The target was a C-type lysozyme inhibitor domain-containing protein from Pseudomonas.

Target sequence: MRLYGVTLTLLALLGGCVSQPGGAPWTHWVCDGDIDLHWRHVDGAADQVEVRLEATERVYQLNRQEVGSGTFYTDGQLAFHSKGKQGLVYWAQTDELIGRGCKAPGK

Starting antibody Fv, numbered sequentially along each chain: VH: EVTLKESGPALVKPTQTLTLTCTFSGFLLATSDAFAGWIRQPPGKALEWLANIDSDDEKVYNPSLKNRLTISKDTSKNQVVLTMTNMDPVDTATYYCARLILGYMDVWGQGTMVTVSS VL: DIQMTQSPSSLSASVGDRVTITCLASEDIIQLLAWYQQKPGKAPKLLIIAAKTLESGVPSRFSGSGSGTDYTLTISSLQPEDFATYYCQQIKALPFTFGGGTKVEIK

In silico complex, binder last:
């Protein structure tokens, strides 16, 4: 009796309640001054990205806004603007730049 | 280091087609994520955006002029080309090409003056 | 089209003065705004991107501010080489319109 209950419990634990660690793989970009930026699309939310800044545990969840040049994401606090293979990340409410010239490492 | 230079006719007659060429020096269009744009400025007046071309060859045009404009890249010559049809005296302006980063024009050519008169 | 209204259209100031130029967008441009400097007979030069971020090599006396529809370029201590016409440009939506320009004359 209890072995069958444990088996059902194990199946439930292996089911949809177990999420993948961290979701999709992180894309790593390096900005001018060797500032690291990690970002990824959110699974099931085509208009959202997550952004992680160098040495921070905080993950910012940004929403796409329609713009005429590139792709722009923000939560009203952090802004991430990308076009082609380049990006810009900054604090939207202050005049503080976080990173410019952000692109895949290499070349 | 990176420079752009516009070339083309200084004088065009009304109804003719203008072809302007922007030549890049200091980097290669073929191997870069290069974006380019064209802007004009009538004498003593404000700047007017004309067209952009991105690294994926996507093209956007000023809607007021889109039926008259064509932008293209010739990577074998390291050039971006703008064609503008049916020229009119009101199109008299200095024409600039520029390199774009995220839609911002970070390097400009010196400009070329185009006069349209009969 | 997004209209960009610059004011004033011209001004005269002395070396050392604080100069403020404003740019009003007809709709929210979410800080997708550039400032350019153009000296007589020369091509424009990019000063500021994303409303607030100084381009490399631009003197720190230049600053940008604003959000939504209202944006400002400030020169904290005007220098003789700052004699120029200044333009804002929005890159939020097609067509990427410029302001009418502000001519700054040094007395």

All structures and changes in binding described here were computed, and none was measured.

The first variant combined heavy-chain L102->M with light-chain F96->Y. L102 had rested against target H81, S82, K83, G87 and L88, its backbone hydrogen-bonded to S69, while F96 had covered target G68. Predicted affinity was far lower than for the starting design, which remained the current lead. The variant could not be placed reliably on the target. Flexible methionine may have replaced branched leucine poorly, but the added tyrosine hydroxyl could also have contributed.

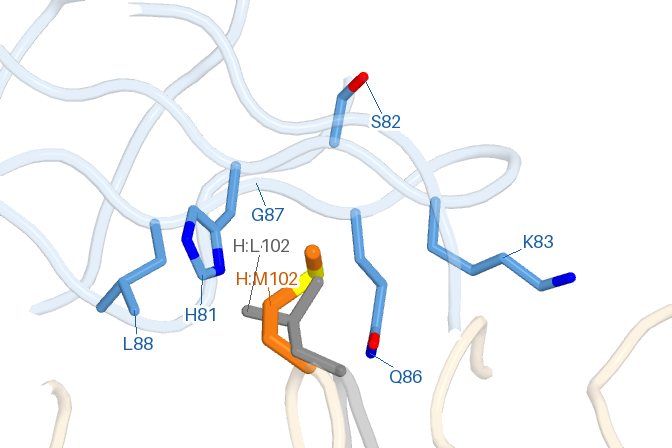
Heavy-chain L102->M, with the old side chain in gray, the new one in orange, and target H81, S82, K83, Q86, G87 and L88 in blue. Each close-up shows one of several predicted models, with close polar atoms joined by dashes; the text goes by what most predictions agree on, which may be fewer bonds.

Light-chain A50->L enlarged a small side chain that lay against target Y90. Predicted affinity was essentially unchanged, and the mutation was not kept. The leucine reached target L88 as well as Y90, but light-chain I49, T53 and L54 lost their respective contacts with target L88, L97 and R100. The extra bulk seemed to gain contact at its neighbors' expense.

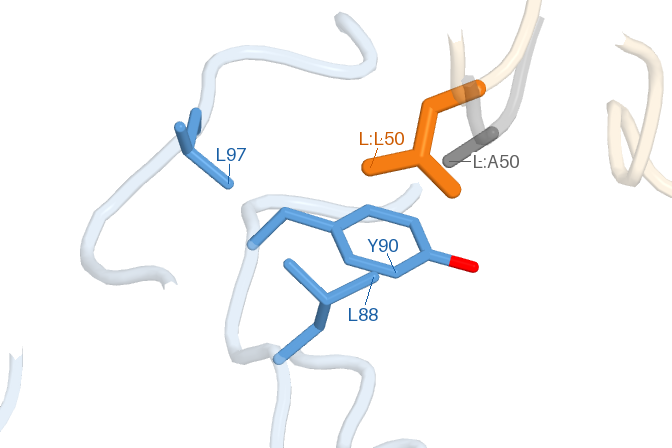
Light-chain A50->L beside target L88, Y90 and L97.

Heavy-chain L102->S and light-chain F96->H put polar residues in place of the leucine lying across the target strands around H81 and L88, and the phenylalanine over target G68. The pair gave a much lower predicted affinity and was dropped. No dependable bound structure emerged. Serine would leave most of the leucine's space empty, a plausible cost, although its effect could not be separated from the histidine's.

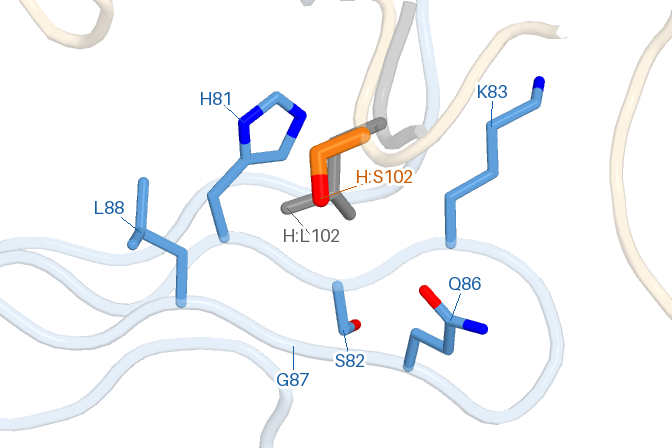
Heavy-chain L102->S, superimposed on the earlier design's pose, with target H81, S82, K83, Q86, G87 and L88.

In the light chain, L32->F was paired with I91->A. L32 had nestled against target V67 and F72, whereas I91 had only grazed G68, S69 and H81. Predicted affinity fell far below that of the current lead, which was retained. The binding geometry was too uncertain to assign contacts, so crowding by the new ring and a cavity left by the isoleucine both remained possible explanations.

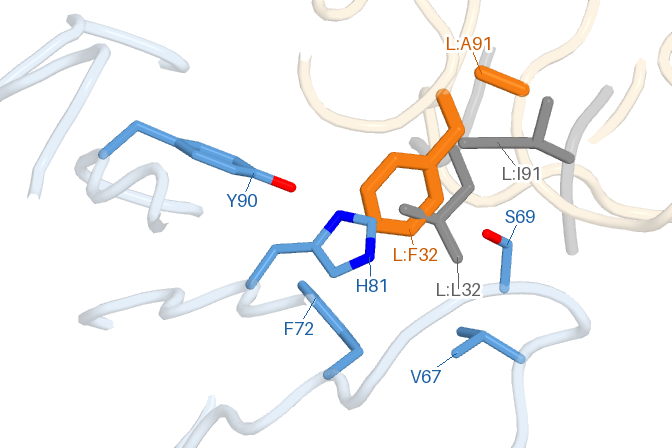
Light-chain L32->F and I91->A with target V67, S69, F72, H81 and Y90.

Heavy-chain D54->H replaced an acidic residue in marginal contact with target K83. Predicted affinity hardly moved, and D54 stayed. The histidine likewise only brushed K83. Elsewhere, heavy-chain E58 formed a salt bridge with that lysine and the heavy-chain D33 backbone gained a hydrogen bond to target Q86, while light-chain K92 lost its bond to the target E66 backbone. These shifts may have offset one another.

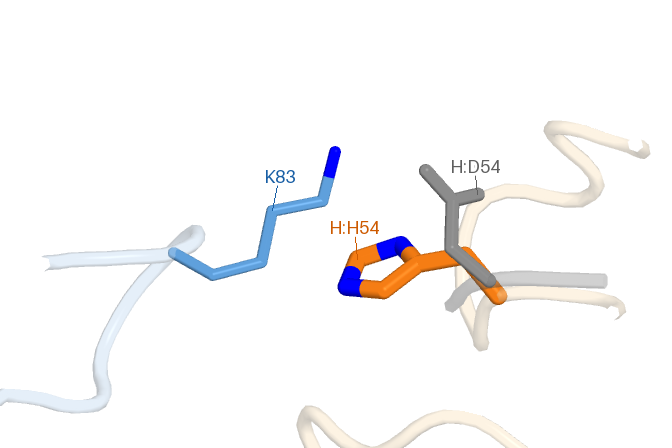
Heavy-chain D54->H near target K83.

Light-chain E55->D shortened the side chain that formed a salt bridge with target R100. The variant roughly matched the current lead in predicted affinity and was not adopted. Aspartate preserved the bridge, which suggested that the long, flexible arginine could accommodate either acid.

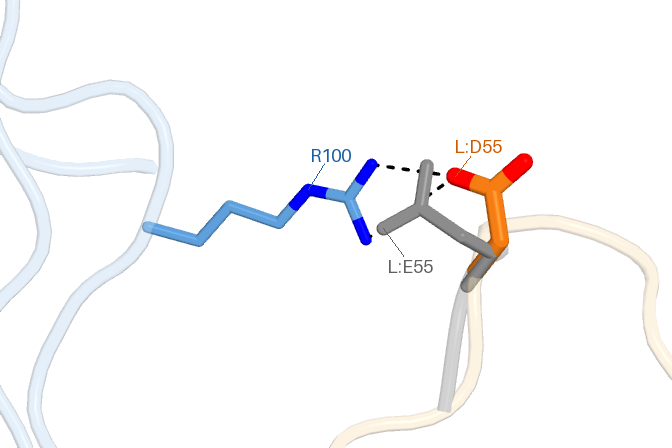
Light-chain E55->D with target R100.

Heavy-chain F35->D exchanged an aromatic ring lying against target K83 for a short acidic side chain. Predicted affinity was higher, and this variant became the current lead. D35 still lay against the lysine but also formed a salt bridge with it. Lysine presents both a hydrocarbon stem and a positively charged tip, and pairing that tip with a carboxylate probably accounted for the gain.

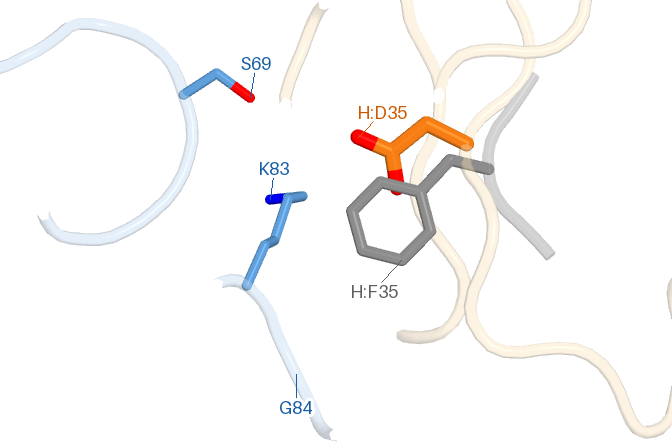
Heavy-chain F35->D with target S69, K83 and G84.

With heavy-chain D35 in place, light-chain L94->D altered a residue that just skimmed target G68. There was no appreciable change in predicted affinity, so leucine was retained. The aspartate made no persistent contact with the target, consistent with a peripheral position that contributed little with either side chain.

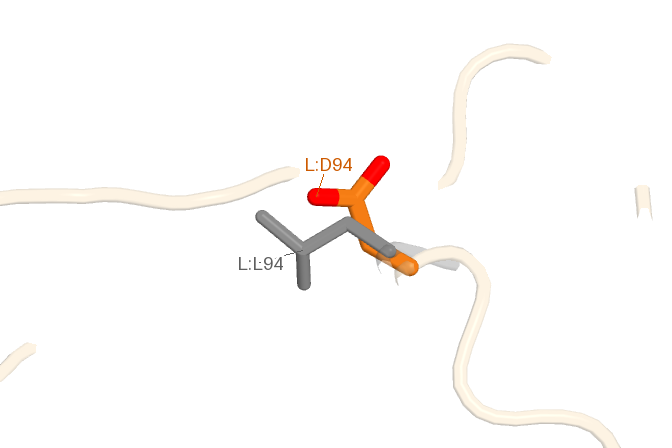
Light-chain L94->D, with no target residue near enough to be drawn.

The next variant carried light-chain L32->Q and I49->E. L32 had contacted target V67 and F72, and the framework residue I49 had leaned on target L88. Predicted affinity was lower, and neither mutation was carried forward. Q32 held on to V67 but lost F72, while E49 gave up L88 for a salt bridge with target R100. Light-chain I91 also gained a backbone hydrogen bond with target G68, and light-chain K92 settled against target E66. These additions apparently did not repay the lost hydrophobic contact and the cost of stripping water from polar groups, though each mutation's share was unresolved.

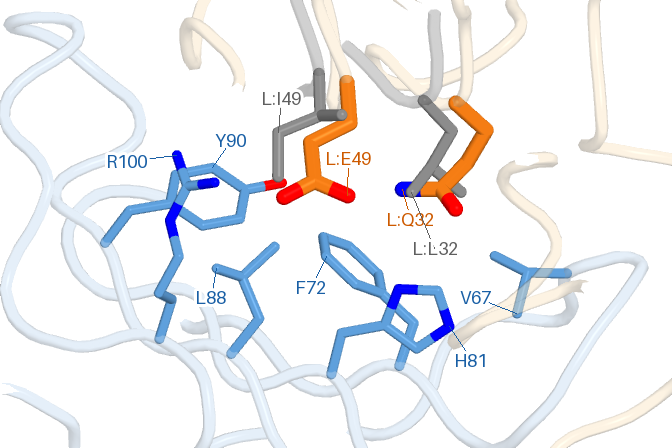
Light-chain L32->Q and I49->E with target V67, F72, H81, L88, Y90 and R100.

Light-chain Q31->G removed a side chain that, in the current lead, only lightly touched target A92, and light-chain F96->W enlarged the ring over target G68. Together they left predicted affinity about level, and both were set aside. G31 made glancing contact with target D95, and W96 spread across G68 and S69. However, heavy-chain G103 lost its backbone hydrogen bond to target S69, and heavy-chain D35 and L102 lost their close fit against target K83 and G87, respectively. A larger ring thus appeared tolerable, perhaps at the price of nudging the heavy chain.

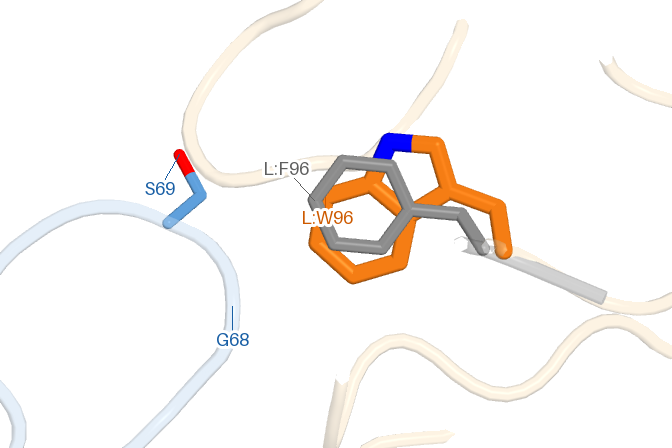
Light-chain F96->W beside target G68 and S69.

Heavy-chain G103->R introduced a long, charged side chain where the glycine backbone had hydrogen-bonded to target S69. This mutation alone lowered predicted affinity sharply and was discarded. No trustworthy model of the complex was obtained. Glycine fits tight spaces and permits backbone angles that other residues resist, so arginine may have collided with the target loop or distorted CDR-H3.

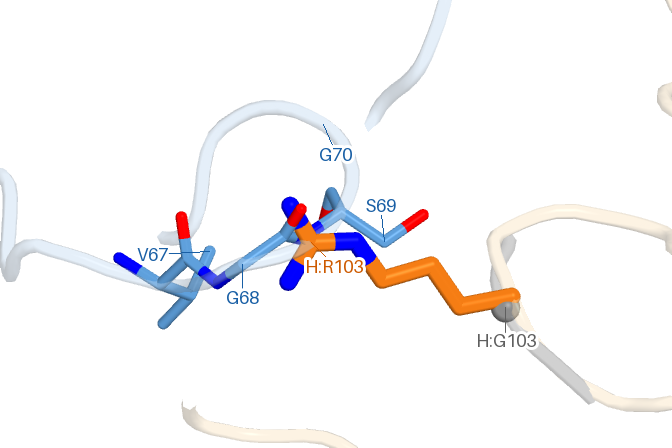
Heavy-chain G103->R, superimposed on the earlier design's pose, with target V67, G68, S69 and G70.

In the same binder loop, heavy-chain I101->S changed a residue that made only slight contact with target Q86 in the current lead. Predicted affinity stayed much the same, and isoleucine was kept. The serine formed a hydrogen bond to Q86, but such a bond often just replaces one to water, which could explain the even result.

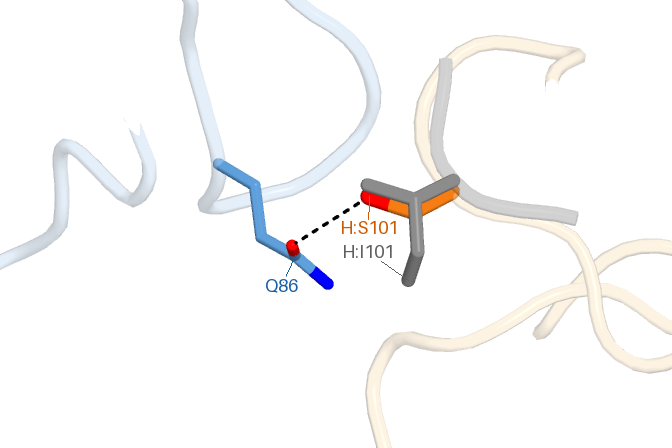
Heavy-chain I101->S next to target Q86.

Light-chain T53->V swapped a hydroxyl for a methyl group in a side chain resting on target L97. The variant had a higher predicted affinity and took over as the current lead. Valine maintained the L97 contact, while neighboring light-chain K52 gained contact with target Y90 and a hydrogen bond to the W91 backbone. Because threonine and valine are similar in shape, the benefit likely came from a nonpolar surface better matched to leucine, helped by the adjustment of K52.

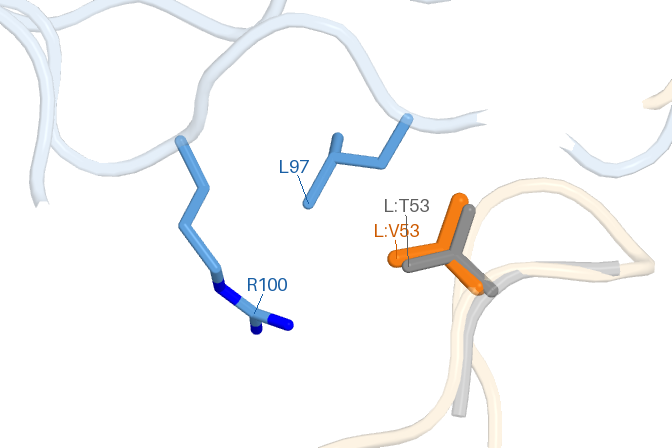
Light-chain T53->V with target L97 and R100.

Light-chain Q31->W and V53->F then introduced aromatic rings together. In the current lead, Q31 had hydrogen-bonded to the backbone of target A92, and V53 had touched L97. Predicted affinity was higher again, and both mutations were carried forward. W31 lay against A92 in place of the hydrogen bond, and F53 extended over target Y90, D95, E96 and L97, while light-chain K52 ceded its contacts with Y90 and D95. Broader surface burial was a reasonable explanation, but neither ring could be credited individually.

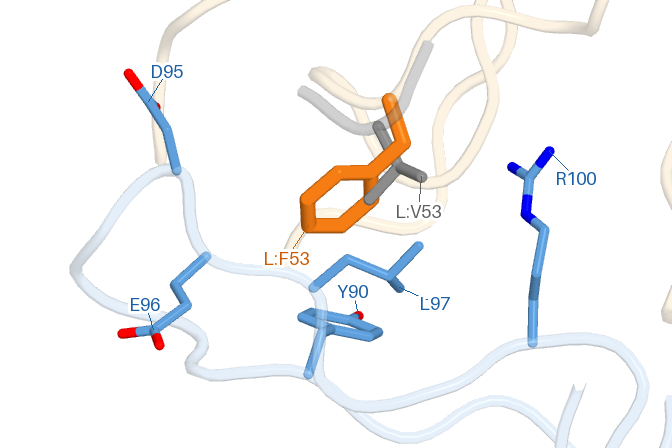
Light-chain V53->F with target Y90, D95, E96, L97 and R100.

Heavy-chain A34->N added an amide at a position with no stable target contact. Predicted affinity was comparable to that of the current lead, and alanine remained. The asparagine only brushed target Q86, presumably too lightly to matter.

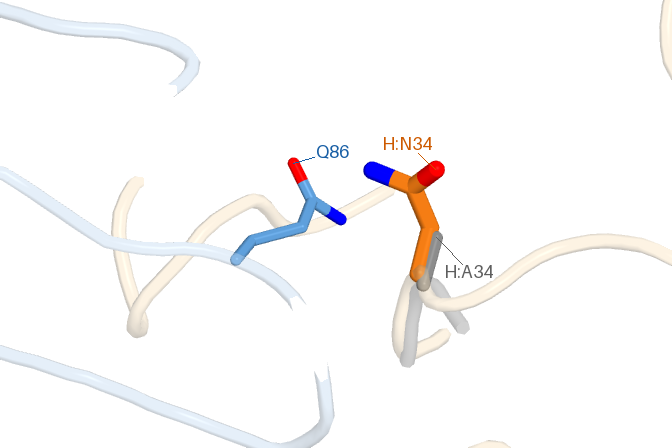
Heavy-chain A34->N near target Q86.

The best design overall differed from the start by heavy-chain F35->D and light-chain Q31->W and T53->F. Its predicted affinity was far higher than the starting design's, and its interface was modelled with confidence.

Final sequence: VH: EVTLKESGPALVKPTQTLTLTCTFSGFLLATSDADAGWIRQPPGKALEWLANIDSDDEKVYNPSLKNRLTISKDTSKNQVVLTMTNMDPVDTATYYCARLILGYMDVWGQGTMVTVSS VL: DIQMTQSPSSLSASVGDRVTITCLASEDIIWLLAWYQQKPGKAPKLLIIAAKFLESGVPSRFSGSGSGTDYTLTISSLQPEDFATYYCQQIKALPFTFGGGTKVEIK

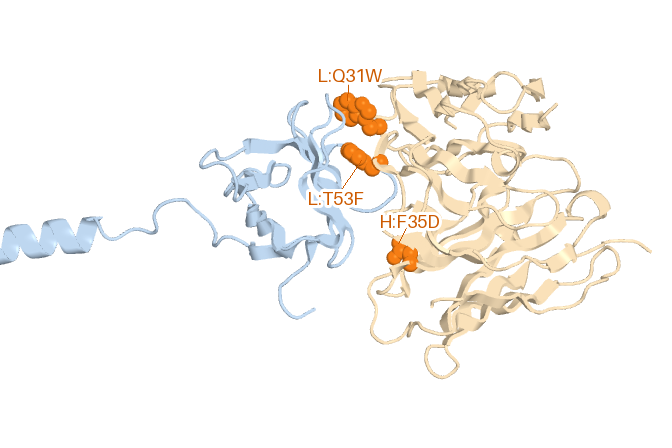
The whole final complex, with the target in pale blue, the binder in pale orange, and side chains that differ from the start as orange spheres.

Against this target, the predictions favored acids facing the basic residues: heavy-chain D35, joined by D54, at target K83, and either glutamate or aspartate at light-chain position 55 for target R100. They also favored nonpolar light-chain side chains over the target's hydrophobic surface, with I30 and L32 at F72, L32 also at V67, I49 at L88 and A50 at Y90. Light-chain position 53 did better with valine than threonine against target L97, and best with phenylalanine when accompanied by light-chain W31 at target A92. The best design also preserved heavy-chain L102 across the target strands, heavy-chain G103 beside it, and an aromatic ring at light-chain position 96 over target G68.

The predictions argued against arginine at heavy-chain position 103 and, on the evidence of paired mutations only, against replacing heavy-chain L102 or light-chain L32, or trading the hydrophobic contact of light-chain I49 for a charge. A new polar interaction was no guarantee of higher predicted affinity: the salt bridge that helped was added while the existing side-chain contact was kept.